Engineer: The target is the DUF2624 domain-containing protein from Beduini massiliensis: MNLKENYLHIQSLTLSKLKRICQDYQCRINDYDLNIILQIIKNNVYALVTAHYHPVLYNEIEKETNISVCHQFKPIIQDSILLF

The starting nanobody, numbered sequentially along its chain, is: QVQLQESGGGLVQAGGSLRLSCTVSGRTSSNDISGWFRQAAGKGREFVAAMLEGSGRTYHTDSVKGRFTISKDSAKNTMYLQMNSLKPEDTAVYYCAHLGPVVSGGDYSLSLNWGQGTQVTVSS

Computed backbone of the complex, before any changes:
């Protein structure tokens, strides 16, 4: 998938989609924090598609929410589930 | 596509300081990500610090927060890593890296580009 396709796919993600993914990962992240995560992901597509730079996402999520939320969401990023 | 050249590595005593430089040639844009990684002997390459080119926002891995600072001099097209309070566990080859778009066949893709690396050795 090229960069334009990745960008459009990521911009199409919704809170509902994230909630379904979180259920599959047994994450307990409230809607307020999930919306923060969604915005971070949509604003940092380059980091999302490049595993070497995933720490940029982890740092931003932890800063804007908390360490527990970041730890729960990290496997979703690591498994690249948002790119499919 | 950009080309990267690191300099500034060397031997330093624990507690000392060192500043690494990375000269960047080629076009960069606001969505690009520049950073520093390191690789200790027998280990994988690990993230140290990054800067978003457009906003200038910076990120550091936990083990270097408060000790290392990534910065850029746009006039010189040079990125820096200021390393203070160095510890023996900071010993590694340090690489600068740049992530940005490249056009191939009319489509964009991301290209992650690396310098050749510079050795930092922290003696106890």
């Amino acid at each position: 998938m090229n960069l334009k396709e990745n960008y459009l796919h990521i911009q199409s993600l919704t809170l509902s989609k994230l909630k379904r993914i979180c259920q599959d990962y047994q994450c307990r992240i409230n809607d307020y924090d999930l919306n923060i995560i969604l915005q971070i992901i949509k604003n940092n597509v380059y980091a999302l598609v490049t595993a070497h730079y995933h720490p940029v996402l982890y740092n931003e999520i932890e800063k804007e929410t908390n360490i527990s939320v970041c730890h729960q969401f990290k496997p979703i990023i690591q498994d690249s589930i948002l790119l499919f | 596509q950009v080309q990267l050249q690191e300099s500034g590595g060397g031997l330093v005593q624990a507690g000392g300081s060192l500043r690494l430089s990375c000269t960047v040639s080629g076009r960069t844009s606001s969505n690009d990500i520049s950073g520093w990684f390191r690789q200790a002997a027998g280990k994988g390459r690990e993230f140290v610090a990054a800067m978003l080119e457009g906003s200038g926002r910076t990120y550091h891995t936990d083990s270097v927060k408060g000790r290392f600072t990534i910065s850029k001099d746009s006039a010189k097209n040079t990125m820096y890593l200021q390393m203070n309070s160095l510890k023996p566990e900071d010993t590694a080859v340090y690489y600068c890296a740049h992530l940005g778009p490249v056009v191939s066949g009319g489509d964009y893709s991301l290209s992650l580009n690396w310098g050749q690396g510079t050795q930092v050795t922290v003696s106890s």

Analyst: All structures and binding outcomes here are computer predictions, not measurements.

Engineer: What does Y108->L do? In the binder's CDR3, Y108 rests against target L3, and their backbones share a hydrogen bond.

Analyst: Computed binding goes up, and this mutant becomes the parent. Leucine keeps both interactions, though binder A97 loses a backbone hydrogen bond to target Y53. The ring seems dispensable, but the contacts don't explain the gain.

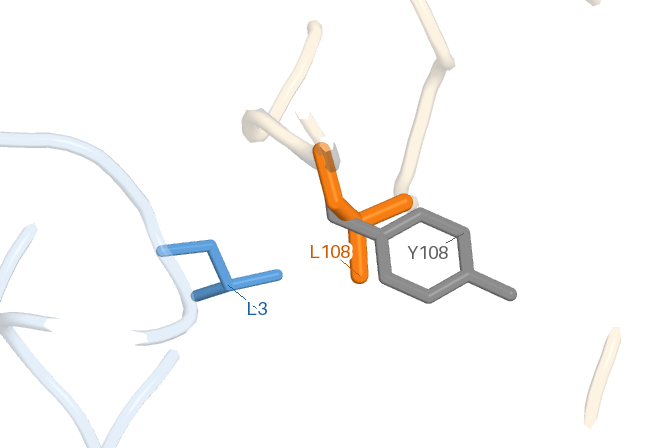
Y108->L beside target L3, with the old side chain gray, the new one orange and target residues blue. Throughout, dashed lines are the polar contacts of just the one model drawn; only those that persist from model to model count as bonds in the text.

Engineer: And L99->F? This CDR3 leucine sits against target Y46, T50 and Y53.

Analyst: Computed binding drops sharply, and the mutant has no reliable docked position. A rigid, larger ring may not fit where the leucine does.

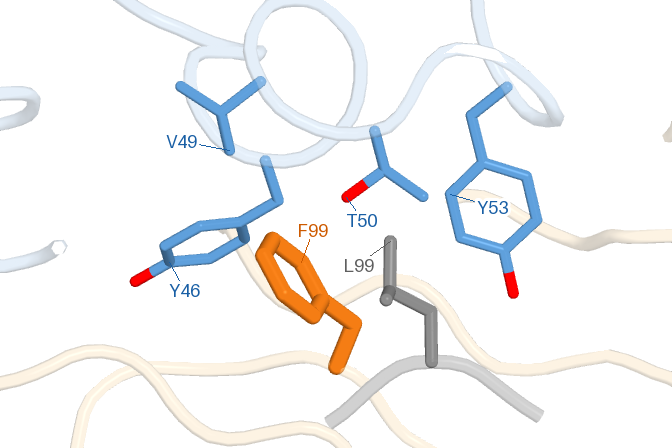
L99->F with target Y46, V49, T50 and Y53.

Engineer: What about P101->V, at the CDR3 proline touching target Y46?

Analyst: It sends computed binding far down. Valine still meets Y46, and binder I33 even gains a backbone hydrogen bond to target Y53. Perhaps proline's constrained backbone holds the loop in shape.

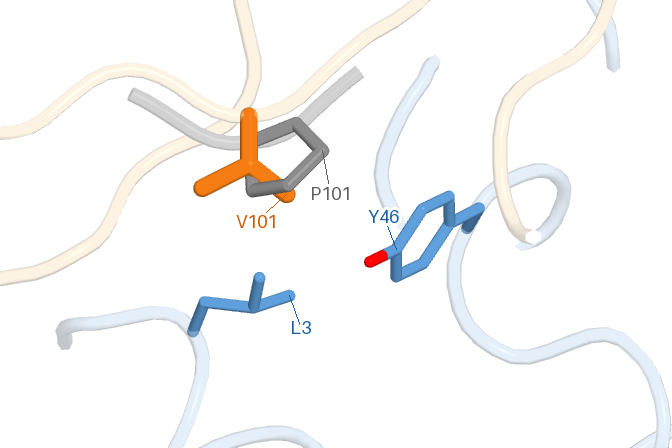
P101->V with target L3 and Y46.

Engineer: A97, at the base of CDR3, only grazes target Y53. How does A97->L fare?

Analyst: Computed binding falls steeply, with no dependable arrangement of the complex. There is probably too little room for leucine.

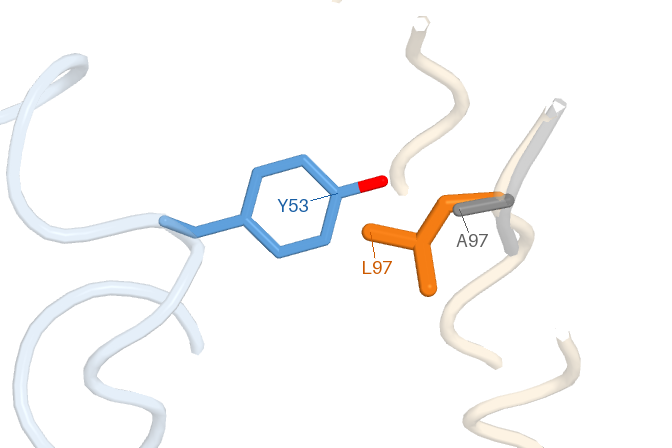
A97->L near target Y53, overlaid on the parent's pose.

Engineer: Take N31->R/L110->V. N31 in CDR1 contacts target Y46, and L110 in CDR3 lies against target L3, Y46 and V49.

Analyst: Computed binding goes down a long way, and the binder's placement becomes uncertain. Valine may be too short for that hydrophobic patch, or arginine too bulky; the pair can't tell us which.

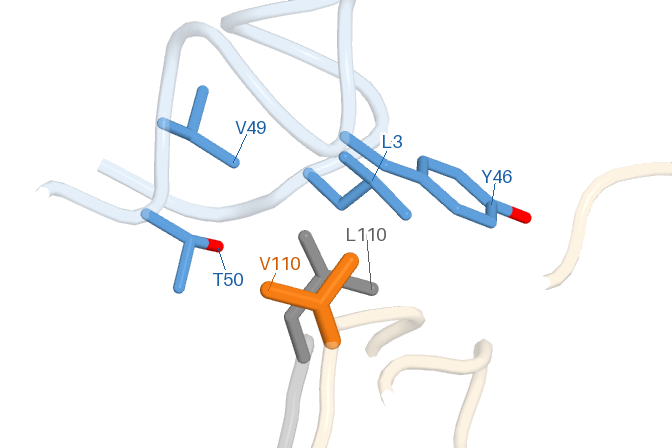
L110->V with target L3, Y46, V49 and T50.

Engineer: What about L52->S/Y59->G in CDR2? L52 brushes target N44 and V56. Binder Y59 lies along target V56, N59 and E60, and hydrogen-bonds to E60.

Analyst: There is a large fall in computed binding, and no trustworthy pose. Stripping the tyrosine from that helix is a plausible cause, though neither mutation appears alone.

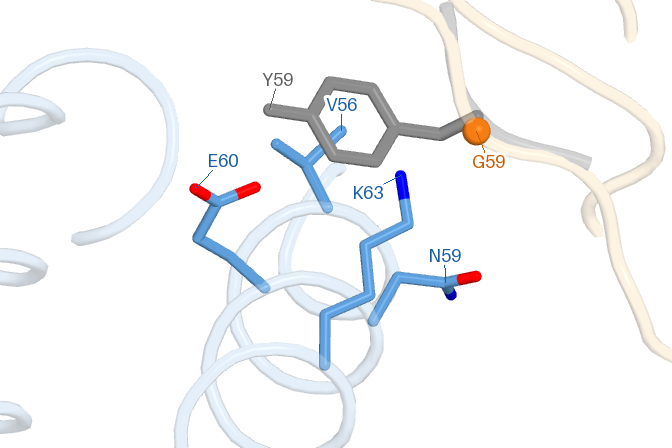
Y59->G with target V56, N59, E60 and K63, overlaid on the parent's pose.

Engineer: And I33->L? This CDR1 isoleucine touches target Y46, A47 and Y53.

Analyst: Computed binding goes up strongly, making this the parent. L33 gives up Y46, keeps A47 and Y53, and forms a backbone hydrogen bond to Y53. Binder H60 gains one to target N59. Moving the branch away from the backbone may let CDR1 settle better.

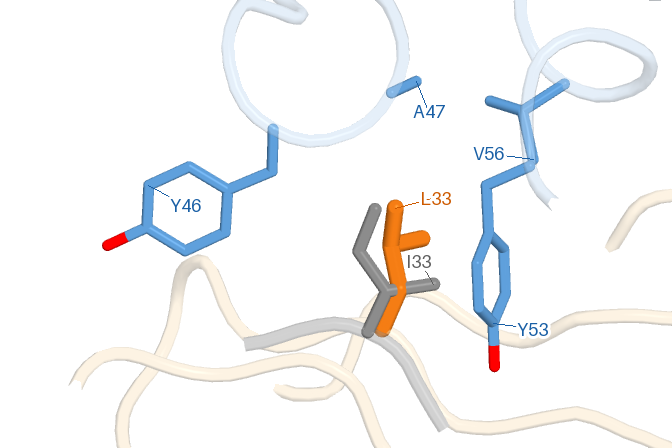
I33->L with target Y46, A47, Y53 and V56.

Engineer: G35 in CDR1 hydrogen-bonds to target Y53 through its backbone. What happens with G35->S?

Analyst: Computed binding goes down heavily. Serine touches and hydrogen-bonds to Y53, and binder F47 reaches target V56. But binder L33 loses target A47 and its hydrogen bond to Y53, while binder A50 loses Y53 too. Even a small side chain seems to disturb how that ring is seated.

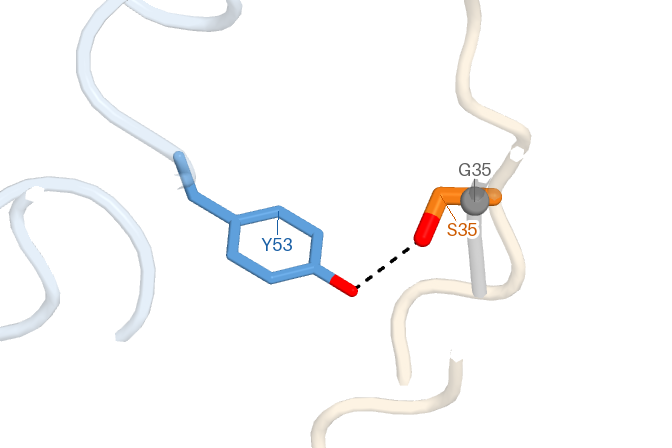
G35->S beside target Y53.

Engineer: How about L52->Q/S109->Y? In the parent, L52 has no lasting contact with the target, and S109 in CDR3 skims target L3.

Analyst: Computed binding rises, and both mutations are carried forward. Y109 rests against target N2, Q52 still has no consistent partner, and binder F47 picks up target V56. The larger ring may cover more of the target's N-terminus, but neither mutation can be credited separately.

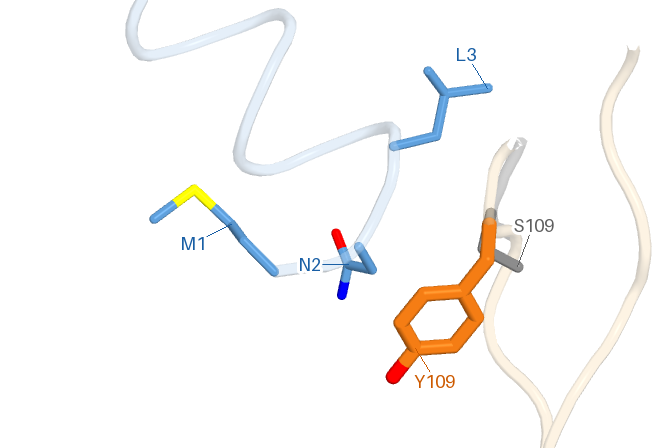
S109->Y with target M1, N2 and L3.

Engineer: What does L108->D do, where the leucine touches target L3 and their backbones are hydrogen-bonded?

Analyst: Computed binding holds about level, so the parent stays. Aspartate keeps both interactions. Since a charged side chain serves as well, the backbone pairing probably matters more than hydrophobicity here.

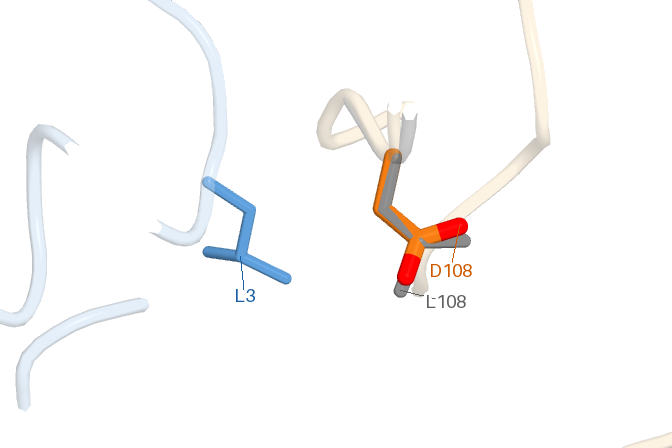
L108->D beside target L3.

Engineer: And S34->N, at a CDR1 serine in faint contact with target Y53?

Analyst: Computed binding goes down. Asparagine is just as marginal against Y53, while binder Y59 loses its hydrogen bond to target E60. The effect may be indirect, through a small shift of the binder.

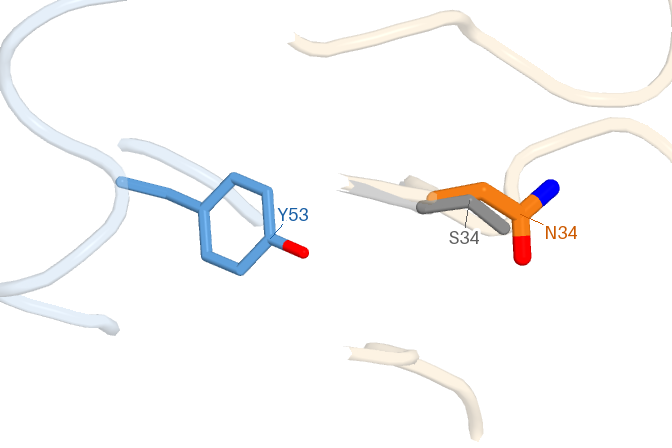
S34->N near target Y53.

Engineer: What about L110->P, at the leucine against target L3, Y46 and V49?

Analyst: Computed binding ends up much lower. Proline keeps L3 and V49 but misses Y46. It likely covers the patch less fully, and it also restricts the loop's backbone.

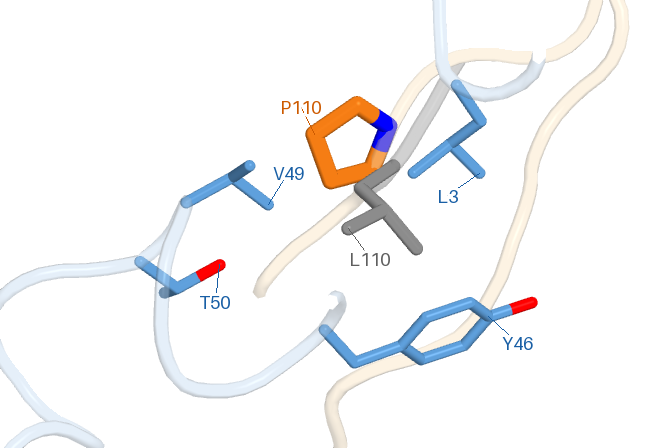
L110->P with target L3, Y46, V49 and T50.

Engineer: Take L33->P/G35->S. L33 contacts target A47 and Y53, and both binder positions make backbone hydrogen bonds to Y53.

Analyst: Computed binding goes down substantially. P33 meets Y46 and Y53 without that bond, and S35 touches and hydrogen-bonds to Y53. Binder Q52 and D107 gain hydrogen bonds to target Y46 and N2, respectively, but binder N31 and P101 lose Y46, and A50 loses Y53. G35->S is costly by itself, so proline's share is unclear.

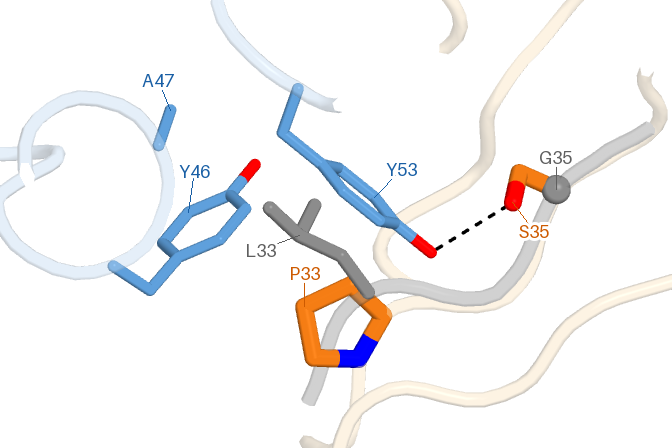
L33->P/G35->S with target Y46, A47 and Y53.

Engineer: R57 in CDR2 lies against target E60 in a salt bridge, near the like-charged target K63. What does R57->K do?

Analyst: Computed binding is essentially unchanged, and the parent remains. Lysine keeps the salt bridge, while the packing and the close approach to K63 disappear. Either basic residue seems to suit.

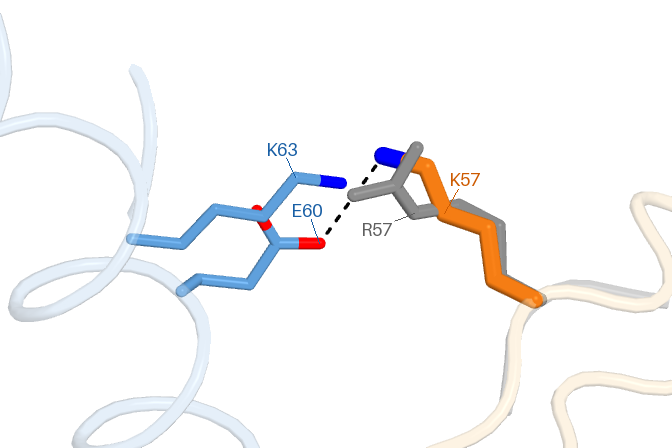
R57->K with target E60 and K63.

Engineer: And L108->S/L110->P? L108 touches target L3 and pairs with its backbone, while L110 covers target L3, Y46 and V49.

Analyst: Computed binding declines. S108 keeps both interactions, P110 again misses Y46, and binder G35 loses its hydrogen bond to target Y53. Proline is the likely cause, although the contacts don't show why the drop is milder than with L110->P alone.

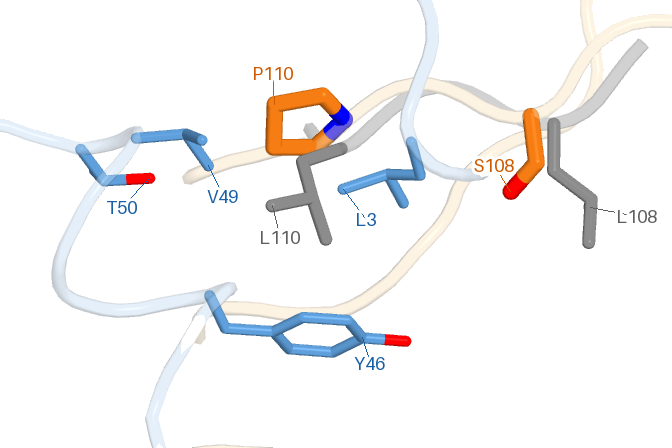
L108->S/L110->P with target L3, Y46, V49 and T50.

Engineer: How does R57->I fare, replacing the arginine that pairs with target E60 near K63?

Analyst: Computed binding stays much the same, as does the parent. Isoleucine hardly reaches E60 and cannot form a salt bridge. That bridge apparently adds little overall, perhaps because solvent or nearby K63 offsets it.

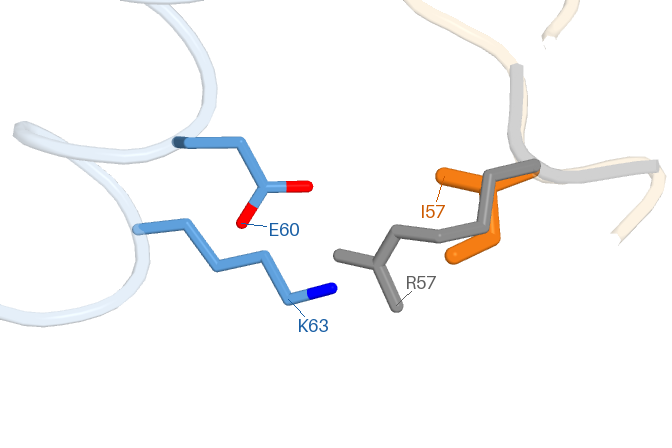
R57->I with target E60 and K63.

Engineer: What about S34->L/G35->W? S34 just brushes target Y53, and G35's backbone hydrogen-bonds to it.

Analyst: Computed binding plunges, leaving no credible pose. Tryptophan probably crowds the space Y53 needs, given the result with serine, though L34 may contribute.

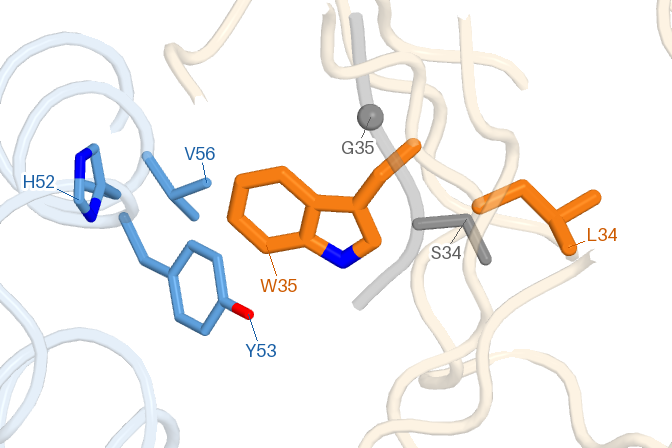
S34->L/G35->W with target H52, Y53 and V56.

Engineer: Which design comes out best overall?

Analyst: The one carrying I33->L/L52->Q/Y108->L/S109->Y. Its computed binding is far above the start's, and its interface is predicted with confidence. Its sequence is: QVQLQESGGGLVQAGGSLRLSCTVSGRTSSNDLSGWFRQAAGKGREFVAAMQEGSGRTYHTDSVKGRFTISKDSAKNTMYLQMNSLKPEDTAVYYCAHLGPVVSGGDLYLSLNWGQGTQVTVSS

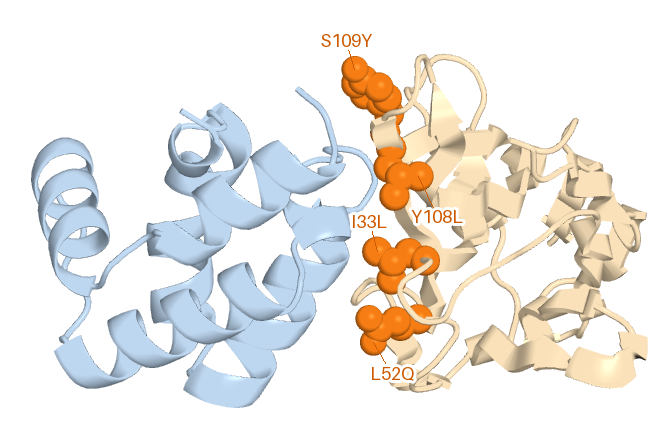
The final complex, with the target pale blue, the binder pale orange and side chains that differ from the start as orange spheres.

Engineer: So what does this target want from a binder?

Analyst: The predictions favor a close fit around target Y53, formed by binder L33, G35, F37, A50, L99 and L112. They prefer leucine at 33 and 99, glycine at 35, and small residues at 34 and 97. Extra bulk here is best avoided, even when it offers a hydrogen bond.

Around target L3, Y46 and V49, they favor the binder's leucine at 110 over proline, and proline at 101 over valine. Position 108 pairs with L3's backbone and accepts leucine or aspartate. Y109 beside target N2 looks useful, though its support is shared with Q52.

Along the target helix bearing V56, N59 and E60, binder Y59 seems worth keeping, on the evidence of a double mutant, while position 57 needs no charge. Overall, the predictions favor snug packing and intact backbone hydrogen bonds over added size or charge pairing.